The target is the putative thioredoxin family protein from Leptospirillum ferrooxidans.

Target sequence: MCVVPVKASTEGKLAPDISLHDMNGKIWTLSSLRGKWVLLNFWATWCGPCIKEMPDLEHFSQTPTAKRMVILAVSESLASHKKIVDFLGKYHITYTVLNDSFGEVADSYHVRGLPSSALISPDGHLVWFLEGAIPFSSPDFQKTYLPKAFFSGASR

Starting binder sequence: HVLRFAFRLERAAQILLRDTYGVKNPEDFKLSEEVMKDLVKMIDKVLKENLSEEEYKEQKAVFDNNLEEVKKQKTFEAVVDKLIEVGLAYDNR

Predicted complex (target, then binder):
């Protein structure tokens, strides 16, 4: 199979659980986020295309739309905690970053390349999984990537 | 752009460190000569498993021609950066 966005065969299924530390030591468990929309972003410090999209994701994270969801940027970097924190400081990143330095979450989501992103519904089901950069700052982002259920109040 | 080869290389390195060297924290990882030797073998395996025979021969030649520079790198991130620089990031378009 060519490396393409994950197809409908994975959509609607219960998303693999996550239990990872953020950069401040807080543990984030996906199954504890029921009732909330969750946007996962898989990235790494060596991933040029990931770095190019980081300003867009940071800007999006500050919007009213993003405040209605939980953004979790999952680092796949084989790097120390300090190196990841220093990297995030260099690029002025404020959204939540989780450390998957041995790739177990990436494996459970069948990530094949970076960047990749996933949207998870409040009932914990995978809505979509996509490879490649998402134009988070585009005017059309909401129309393309957020389903009607997001806007109907399911995320509240 | 999607970086598939570099990602697969990192996955292979993560497995090597965890399963062969028992590394539990990235802070404990050291890119010793022994680890580098195993990493070089693993890079070859990743190339062979993910490329056609013709593509493998081409990329293997690039890797071999740059091997001494790769061996000088002190971190895994620097190894990946060097591989991308010399053109081994096959899906980097």

The structures are computed models, and whether a mutation raises, lowers or preserves binding was likewise judged by computation, not measured.

## Mutant 1: R4K and A6K

True or false: R4K and A6K, both in the binder's helix 1, make the starting design a weaker binder of the target.

Prediction: True, it becomes much weaker, and the starting design remains the best design so far. In that design, binder Arg4 forms a salt bridge with target Glu131, and binder Ala6 sits against target Trp46. The mutant has no reliable modelled placement on the target, so its new contacts can't be read. A likely reason is that Lys6 puts a long, charged chain where a small nonpolar one met an aromatic ring, but the two mutations are not separated.

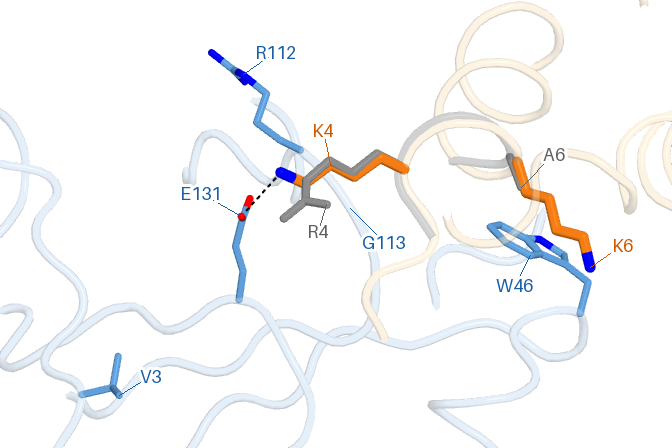
Close-up of R4K and A6K, with the old side chains in gray, the new ones in orange and the target's residues, including Trp46, Arg112 and Glu131, in blue. Throughout, dashed lines are the polar contacts of just the one model drawn; some don't hold up in repeat predictions, and the text doesn't count them.

## Mutant 2: Q14F and V80A

Does combining Q14F in helix 1 with V80A in helix 4 weaken or strengthen binding to the target?

Prediction: It weakens binding, by a large margin, so neither mutation is kept. Binder Gln14 starts with side-chain hydrogen bonds to the backbone of target Glu76 and Ser101, and it also touches Leu78 and Phe102. Binder Val80 rests on target Trp46. The mutant's pose is too uncertain to show what replaces these contacts. Phenylalanine cannot make glutamine's side-chain hydrogen bonds, which probably matters, though V80A may contribute.

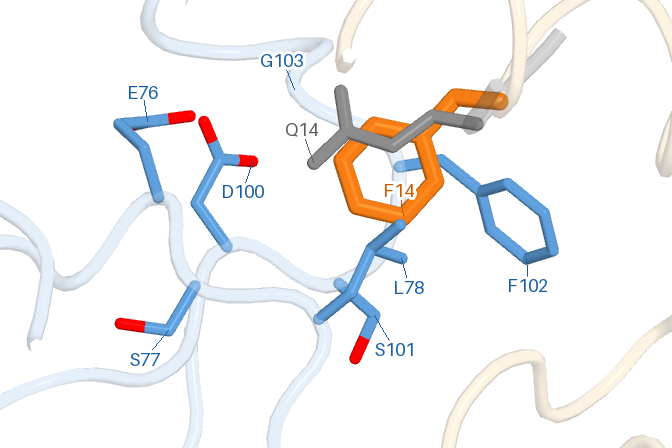
Close-up of Q14F, with target residues Glu76, Leu78, Ser101 and Phe102 among those drawn.

## Mutant 3: L3M and F7Y

What would you expect if L3M, in the loop at the start of the binder, and F7Y, in helix 1, were applied together and then tested against the target?

Prediction: Expect much stronger binding; this mutant becomes the best design so far. Binder Tyr7 keeps the contacts Phe7 had with target Glu76, Val111, Arg112, Gly113 and Leu114, and its side chain adds a hydrogen bond to the backbone of Val111. Met3 still touches target Trp46 and Pro49 and keeps the backbone-to-backbone hydrogen bond with Leu114, but loses contact with Cys47. The likeliest gain is tyrosine's hydroxyl, which adds polarity without giving up the ring, though L3M came with it.

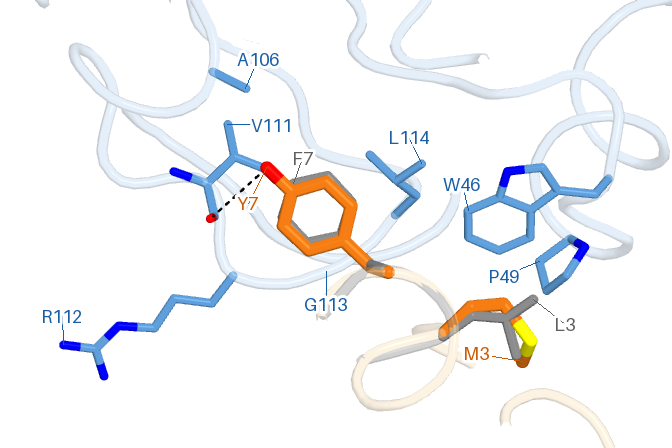
Close-up of F7Y and L3M, with target residues Trp46, Pro49, Val111 and Leu114 among those drawn.

## Mutant 4: V2T and L17M

True or false: V2T, in the first loop, and L17M, in helix 1, make the best design so far a weaker binder of the target.

Prediction: False; its binding barely shifts, and the mutant is not carried forward. Binder Val2 touches target Gly113 and Glu131. Thr2 touches Leu114 and Glu131 and gains a hydrogen bond to Glu131. Binder Leu17 lies against target Leu78 and Phe102, whereas Met17 has no lasting contact. The polar gain at one position may offset the nonpolar loss at the other.

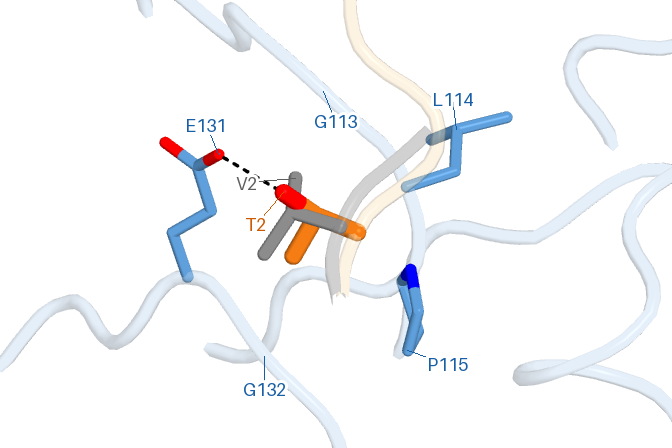
Close-up of V2T, with target residues Gly113, Leu114 and Glu131 among those drawn.

## Mutant 5: M3Y and E77W

Does pairing M3Y in the first loop with E77W in helix 4 weaken or strengthen binding to the target?

Prediction: It strengthens binding, plainly, and both mutations are carried forward. Binder Tyr3 keeps Met3's contacts with target Trp46 and Pro49 and the backbone hydrogen bond with Leu114, and it also reaches Cys47. Binder Glu77 had a salt bridge with target Lys83; Trp77 gives that up and covers Leu78 and Ala79 instead. Trading a charge for a large aromatic surface over nonpolar residues probably helps, but the pair does not show which mutation matters more.

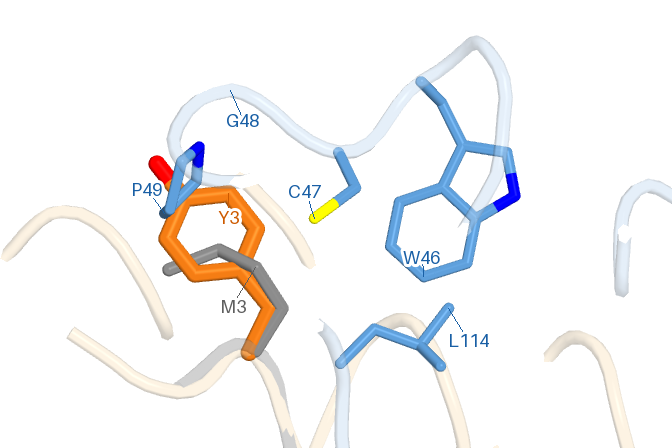
Close-up of M3Y, with target residues Trp46, Cys47, Pro49 and Leu114 among those drawn.

## Mutant 6: Y7E and E27T

What would you expect if Y7E, in helix 1, and E27T, in a loop, were applied to the best design so far and then tested against the target?

Prediction: Expect weaker binding, so the best design so far is unchanged. Binder Tyr7 touches target Val111, Arg112, Gly113 and Leu114 and hydrogen-bonds to the backbone of Val111. Glu7 loses both its contact and its hydrogen bond with Val111. Binder Glu27 only grazes target Ser80, and Thr27 has no lasting contact. The more likely cause is at position 7, where a charge replaces an aromatic ring beside nonpolar residues.

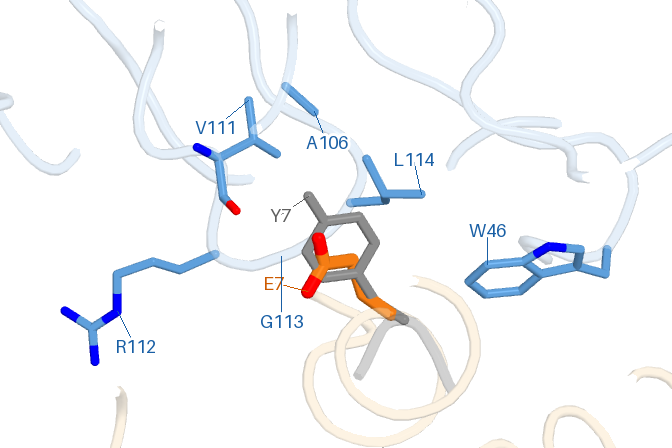
Close-up of Y7E, with target residues Val111, Arg112, Gly113 and Leu114 among those drawn.

## Mutant 7: F76E and W77K

True or false: F76E and W77K, neighbors in helix 4, make the best design so far a weaker binder of the target.

Prediction: True, it becomes much weaker, and both mutations are dropped. Binder Trp77 covers target Leu78 and Ala79, while Lys77 only brushes Lys83. Binder Phe76 has a slight contact with target Leu78, and Glu76 has none that lasts. Binder Leu17 also loses Leu78 and Phe102. Arg18 of the binder gains a salt bridge with target Glu104, but that does not rescue the mutant. Charged side chains probably make poor replacements for aromatic ones beside Leu78.

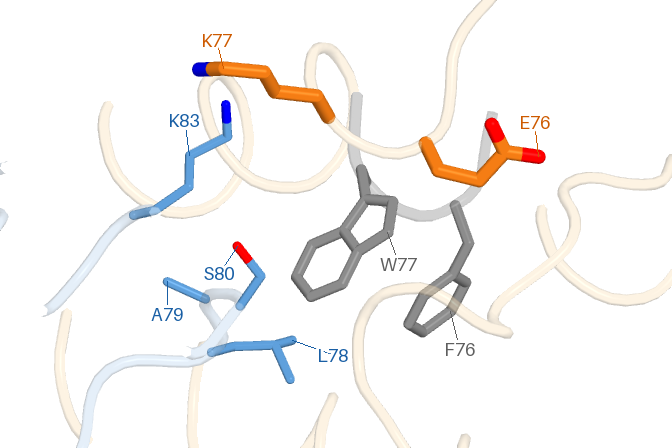
Close-up of W77K and F76E, with target residues Leu78, Ala79, Ser80 and Lys83 drawn.

## Mutant 8: E10R and R11F

Does combining E10R and R11F, side by side in helix 1, weaken or strengthen binding to the target?

Prediction: It weakens binding, by a large margin, and the best design so far stands. Binder Glu10 hydrogen-bonds to target Trp46 and to the backbone of Leu78; Arg10 still touches both residues but makes neither hydrogen bond. Binder Arg11 has a salt bridge with target Asp107, which Phe11 can only touch. Losing these polar interactions likely explains the drop, with the share of each mutation unknown.

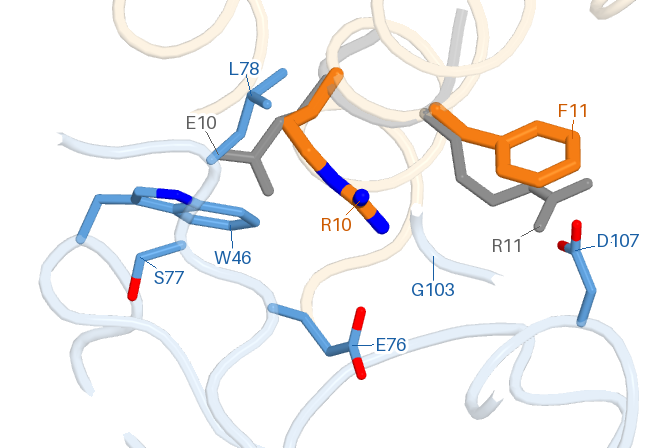
Close-up of E10R and R11F, with target residues Trp46, Leu78 and Asp107 among those drawn.

## Mutant 9: Y3M and N50E

What would you expect if Y3M, in the first loop, and N50E, in helix 2, were applied to the best design so far and then tested against the target?

Prediction: Expect stronger binding, plainly so; this mutant becomes the best design so far. Binder Met3 keeps the contacts with target Trp46 and Pro49 and the backbone hydrogen bond with Leu114, but gives up Cys47. Position 50 of the binder has no lasting target contact before or after. The contacts therefore don't explain the gain, and it can't be assigned to either mutation.

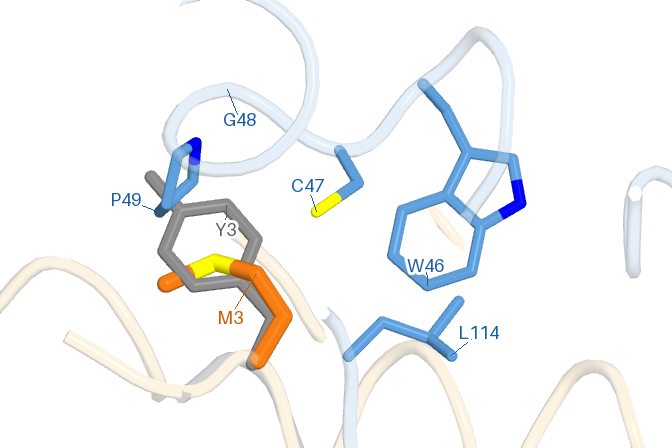
Close-up of Y3M, with target residues Trp46, Cys47, Pro49 and Leu114 among those drawn.

## Mutant 10: R11L and R18K

True or false: R11L and R18K, both in helix 1, make the best design so far a weaker binder of the target.

Prediction: True, it becomes much weaker, and neither mutation is kept. Binder Arg11 and Arg18 each form a salt bridge with target Asp107. Arg18 also touches Phe102 and Glu104 and hydrogen-bonds to the backbone of Phe102. The mutant has no trustworthy pose to compare. Leu11 cannot supply a positive charge, a probable part of the loss; Lys18 keeps its charge, so its effect is harder to judge.

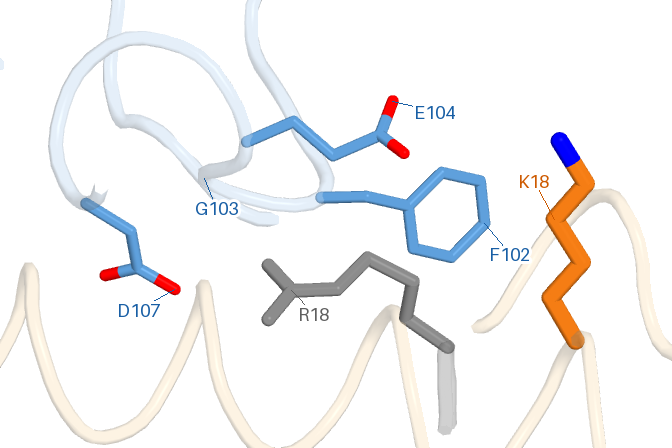
Close-up of R18K, laid onto the earlier design's pose, with target residues Phe102, Gly103, Glu104 and Asp107 drawn.

## Mutant 11: I15A and V23I

Does pairing I15A in helix 1 with V23I in a loop weaken or strengthen binding to the target?

Prediction: Neither; it's steady, and the best design so far is kept. Binder Ile15 makes only marginal contact with target Asp107, and Ala15 makes none that lasts. Position 23 of the binder skims target Phe102 with either side chain. Tyr7 of the binder loses its hydrogen bond to the backbone of target Val111, yet the overall prediction hardly moves. Both positions probably lie too far out to matter much.

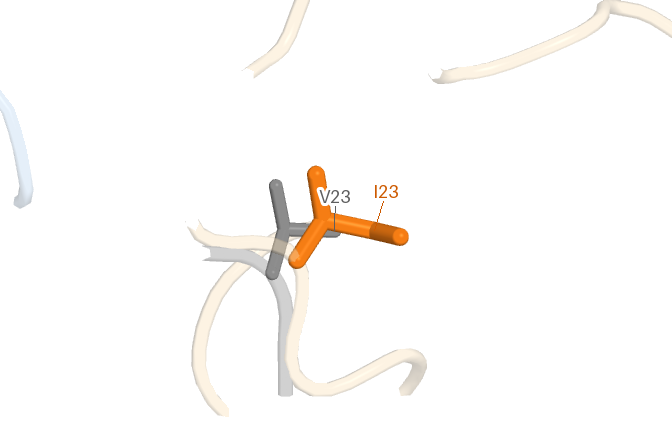
Close-up of V23I, with no target residue close enough to be drawn.

## Mutant 12: A6K and R18E

What would you expect if A6K and R18E, both in helix 1, were applied to the best design so far and then tested against the target?

Prediction: Expect much weaker binding, leaving the best design so far in place. Binder Ala6 rests on target Trp46, and binder Arg18 pairs with target Asp107 while also touching Glu104. No dependable pose emerges for the mutant. Glu18 would bring a negative charge toward two negative target residues, a likely source of repulsion, while Lys6 may do harm of its own.

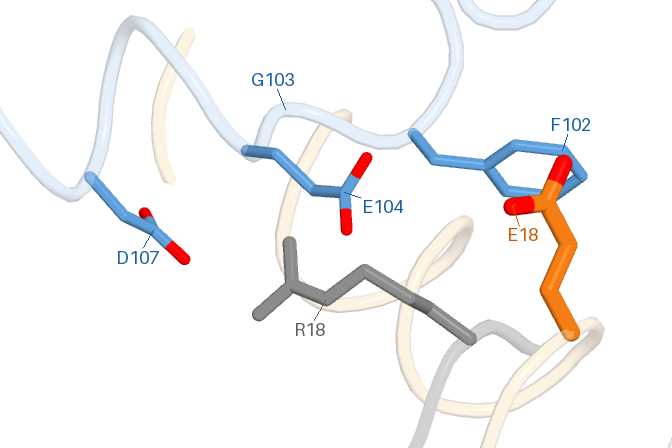
Close-up of R18E, laid onto the earlier design's pose, with target residues Phe102, Gly103, Glu104 and Asp107 drawn.

## Mutant 13: A6K and I84V

True or false: A6K, in helix 1, and I84V, in helix 4, make the best design so far a weaker binder of the target.

Prediction: True, it becomes much weaker, and the mutant is set aside. Binder Ala6 and Ile84 both lie against target Trp46, and the model finds no convincing placement once they change. I84V swaps one nonpolar side chain for a slightly smaller one, so the charge brought by Lys6 is the likelier problem, though the pair leaves this unproven.

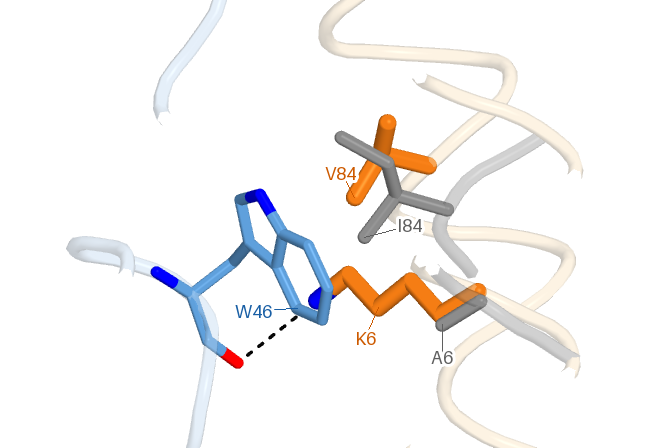
Close-up of A6K and I84V, with target residue Trp46 drawn.

## Mutant 14: M3F and W77V

Does combining M3F in the first loop with W77V in helix 4 weaken or strengthen binding to the target?

Prediction: It weakens binding, by a large margin, so Met3 and Trp77 stay. Binder Phe3 keeps all of Met3's listed contacts: target Trp46, Pro49 and the backbone hydrogen bond with Leu114. Binder Trp77 covers target Leu78 and Ala79, but Val77 just grazes Leu78. The smaller side chain at position 77 is the more visible loss and may explain the result, although M3F is not cleared.

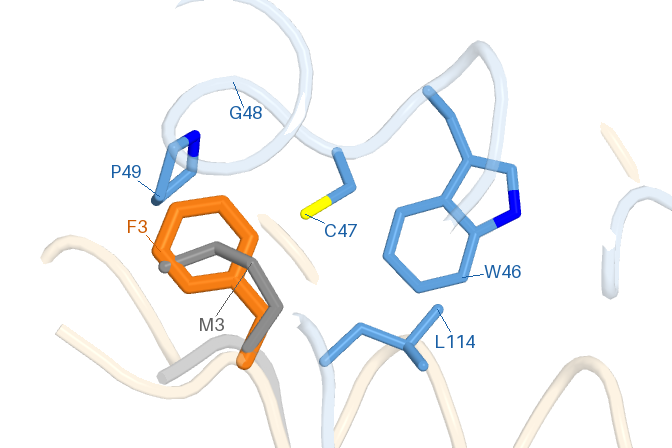
Close-up of M3F, with target residues Trp46, Cys47, Pro49 and Leu114 among those drawn.

## Mutant 15: V2F and Q14L

What would you expect if V2F, in the first loop, and Q14L, in helix 1, were applied to the best design so far and then tested against the target?

Prediction: Expect much weaker binding; the best design so far is retained. Binder Phe2 touches more of the target than Val2 did, adding Arg112 and Leu114 to Gly113 and Glu131. Yet binder Arg4 loses its salt bridge with target Glu131. Leu14 keeps only Phe102, losing Gln14's hydrogen bonds to the backbone of Glu76 and Ser101. The lost polar interactions probably outweigh the added nonpolar contact.

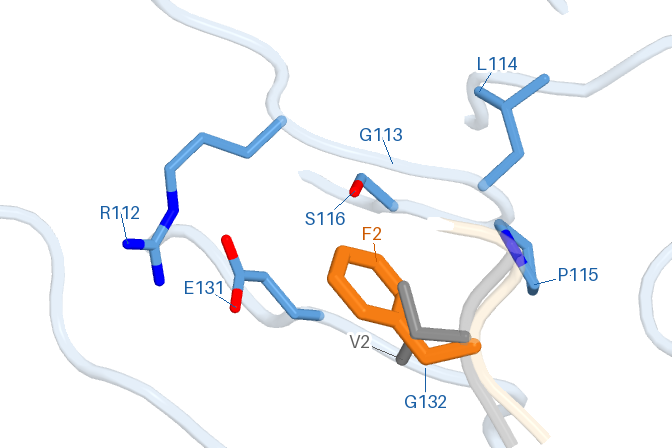
Close-up of V2F, with target residues Arg112, Gly113, Leu114 and Glu131 among those drawn.

## The overall best design

The best design overall is the mutant that gained Y3M and N50E. Relative to the start it carries L3M, F7Y, N50E and E77W. It is predicted to bind far more strongly than the starting design, with a confidently modelled interface.

Final binder sequence: HVMRFAYRLERAAQILLRDTYGVKNPEDFKLSEEVMKDLVKMIDKVLKEELSEEEYKEQKAVFDNNLEEVKKQKTFWAVVDKLIEVGLAYDNR

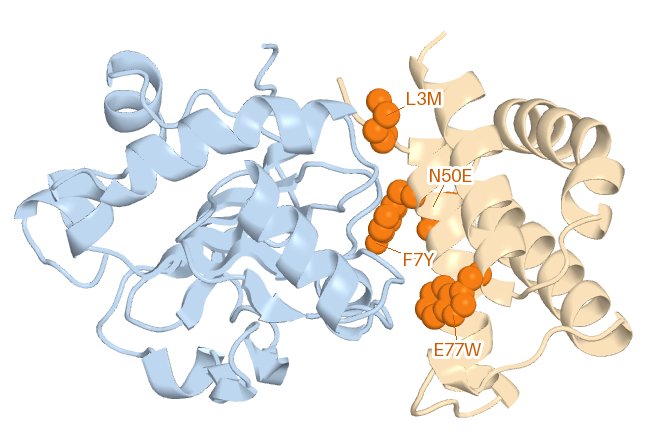
The whole final complex, with the target in pale blue, the binder in pale orange and the side chains that differ from the start as orange spheres.

## What does this target want from a binder?

The predictions favor a helix 1 that mixes nonpolar and polar side chains. Position 6 faces target Trp46 and seems to need something small and nonpolar: every mutant with Lys6 fares much worse, always alongside another mutation. Position 7 favors an aromatic ring, best as tyrosine, which can also hydrogen-bond to the backbone of target Val111; glutamate there looks unfavorable.

Glu10 and Gln14 appear valuable for their hydrogen bonds, and nonpolar replacements at position 14 accompany large losses. Arg11 and Arg18 suit the acidic patch of target Glu104 and Asp107, and even lysine at position 18 comes with a large loss, though never alone.

In helix 4, position 77 favors tryptophan over target Leu78 and Ala79; lysine and valine both coincide with large losses. Position 3 is less clear: methionine and tyrosine each appear in improved designs, while phenylalanine appears only in a much weaker one. Position 2 tolerates threonine, but phenylalanine is doubtful. The main things to avoid are charge against Trp46, negative charge near Glu104 and Asp107, and nonpolar contact bought at the cost of hydrogen bonds or salt bridges.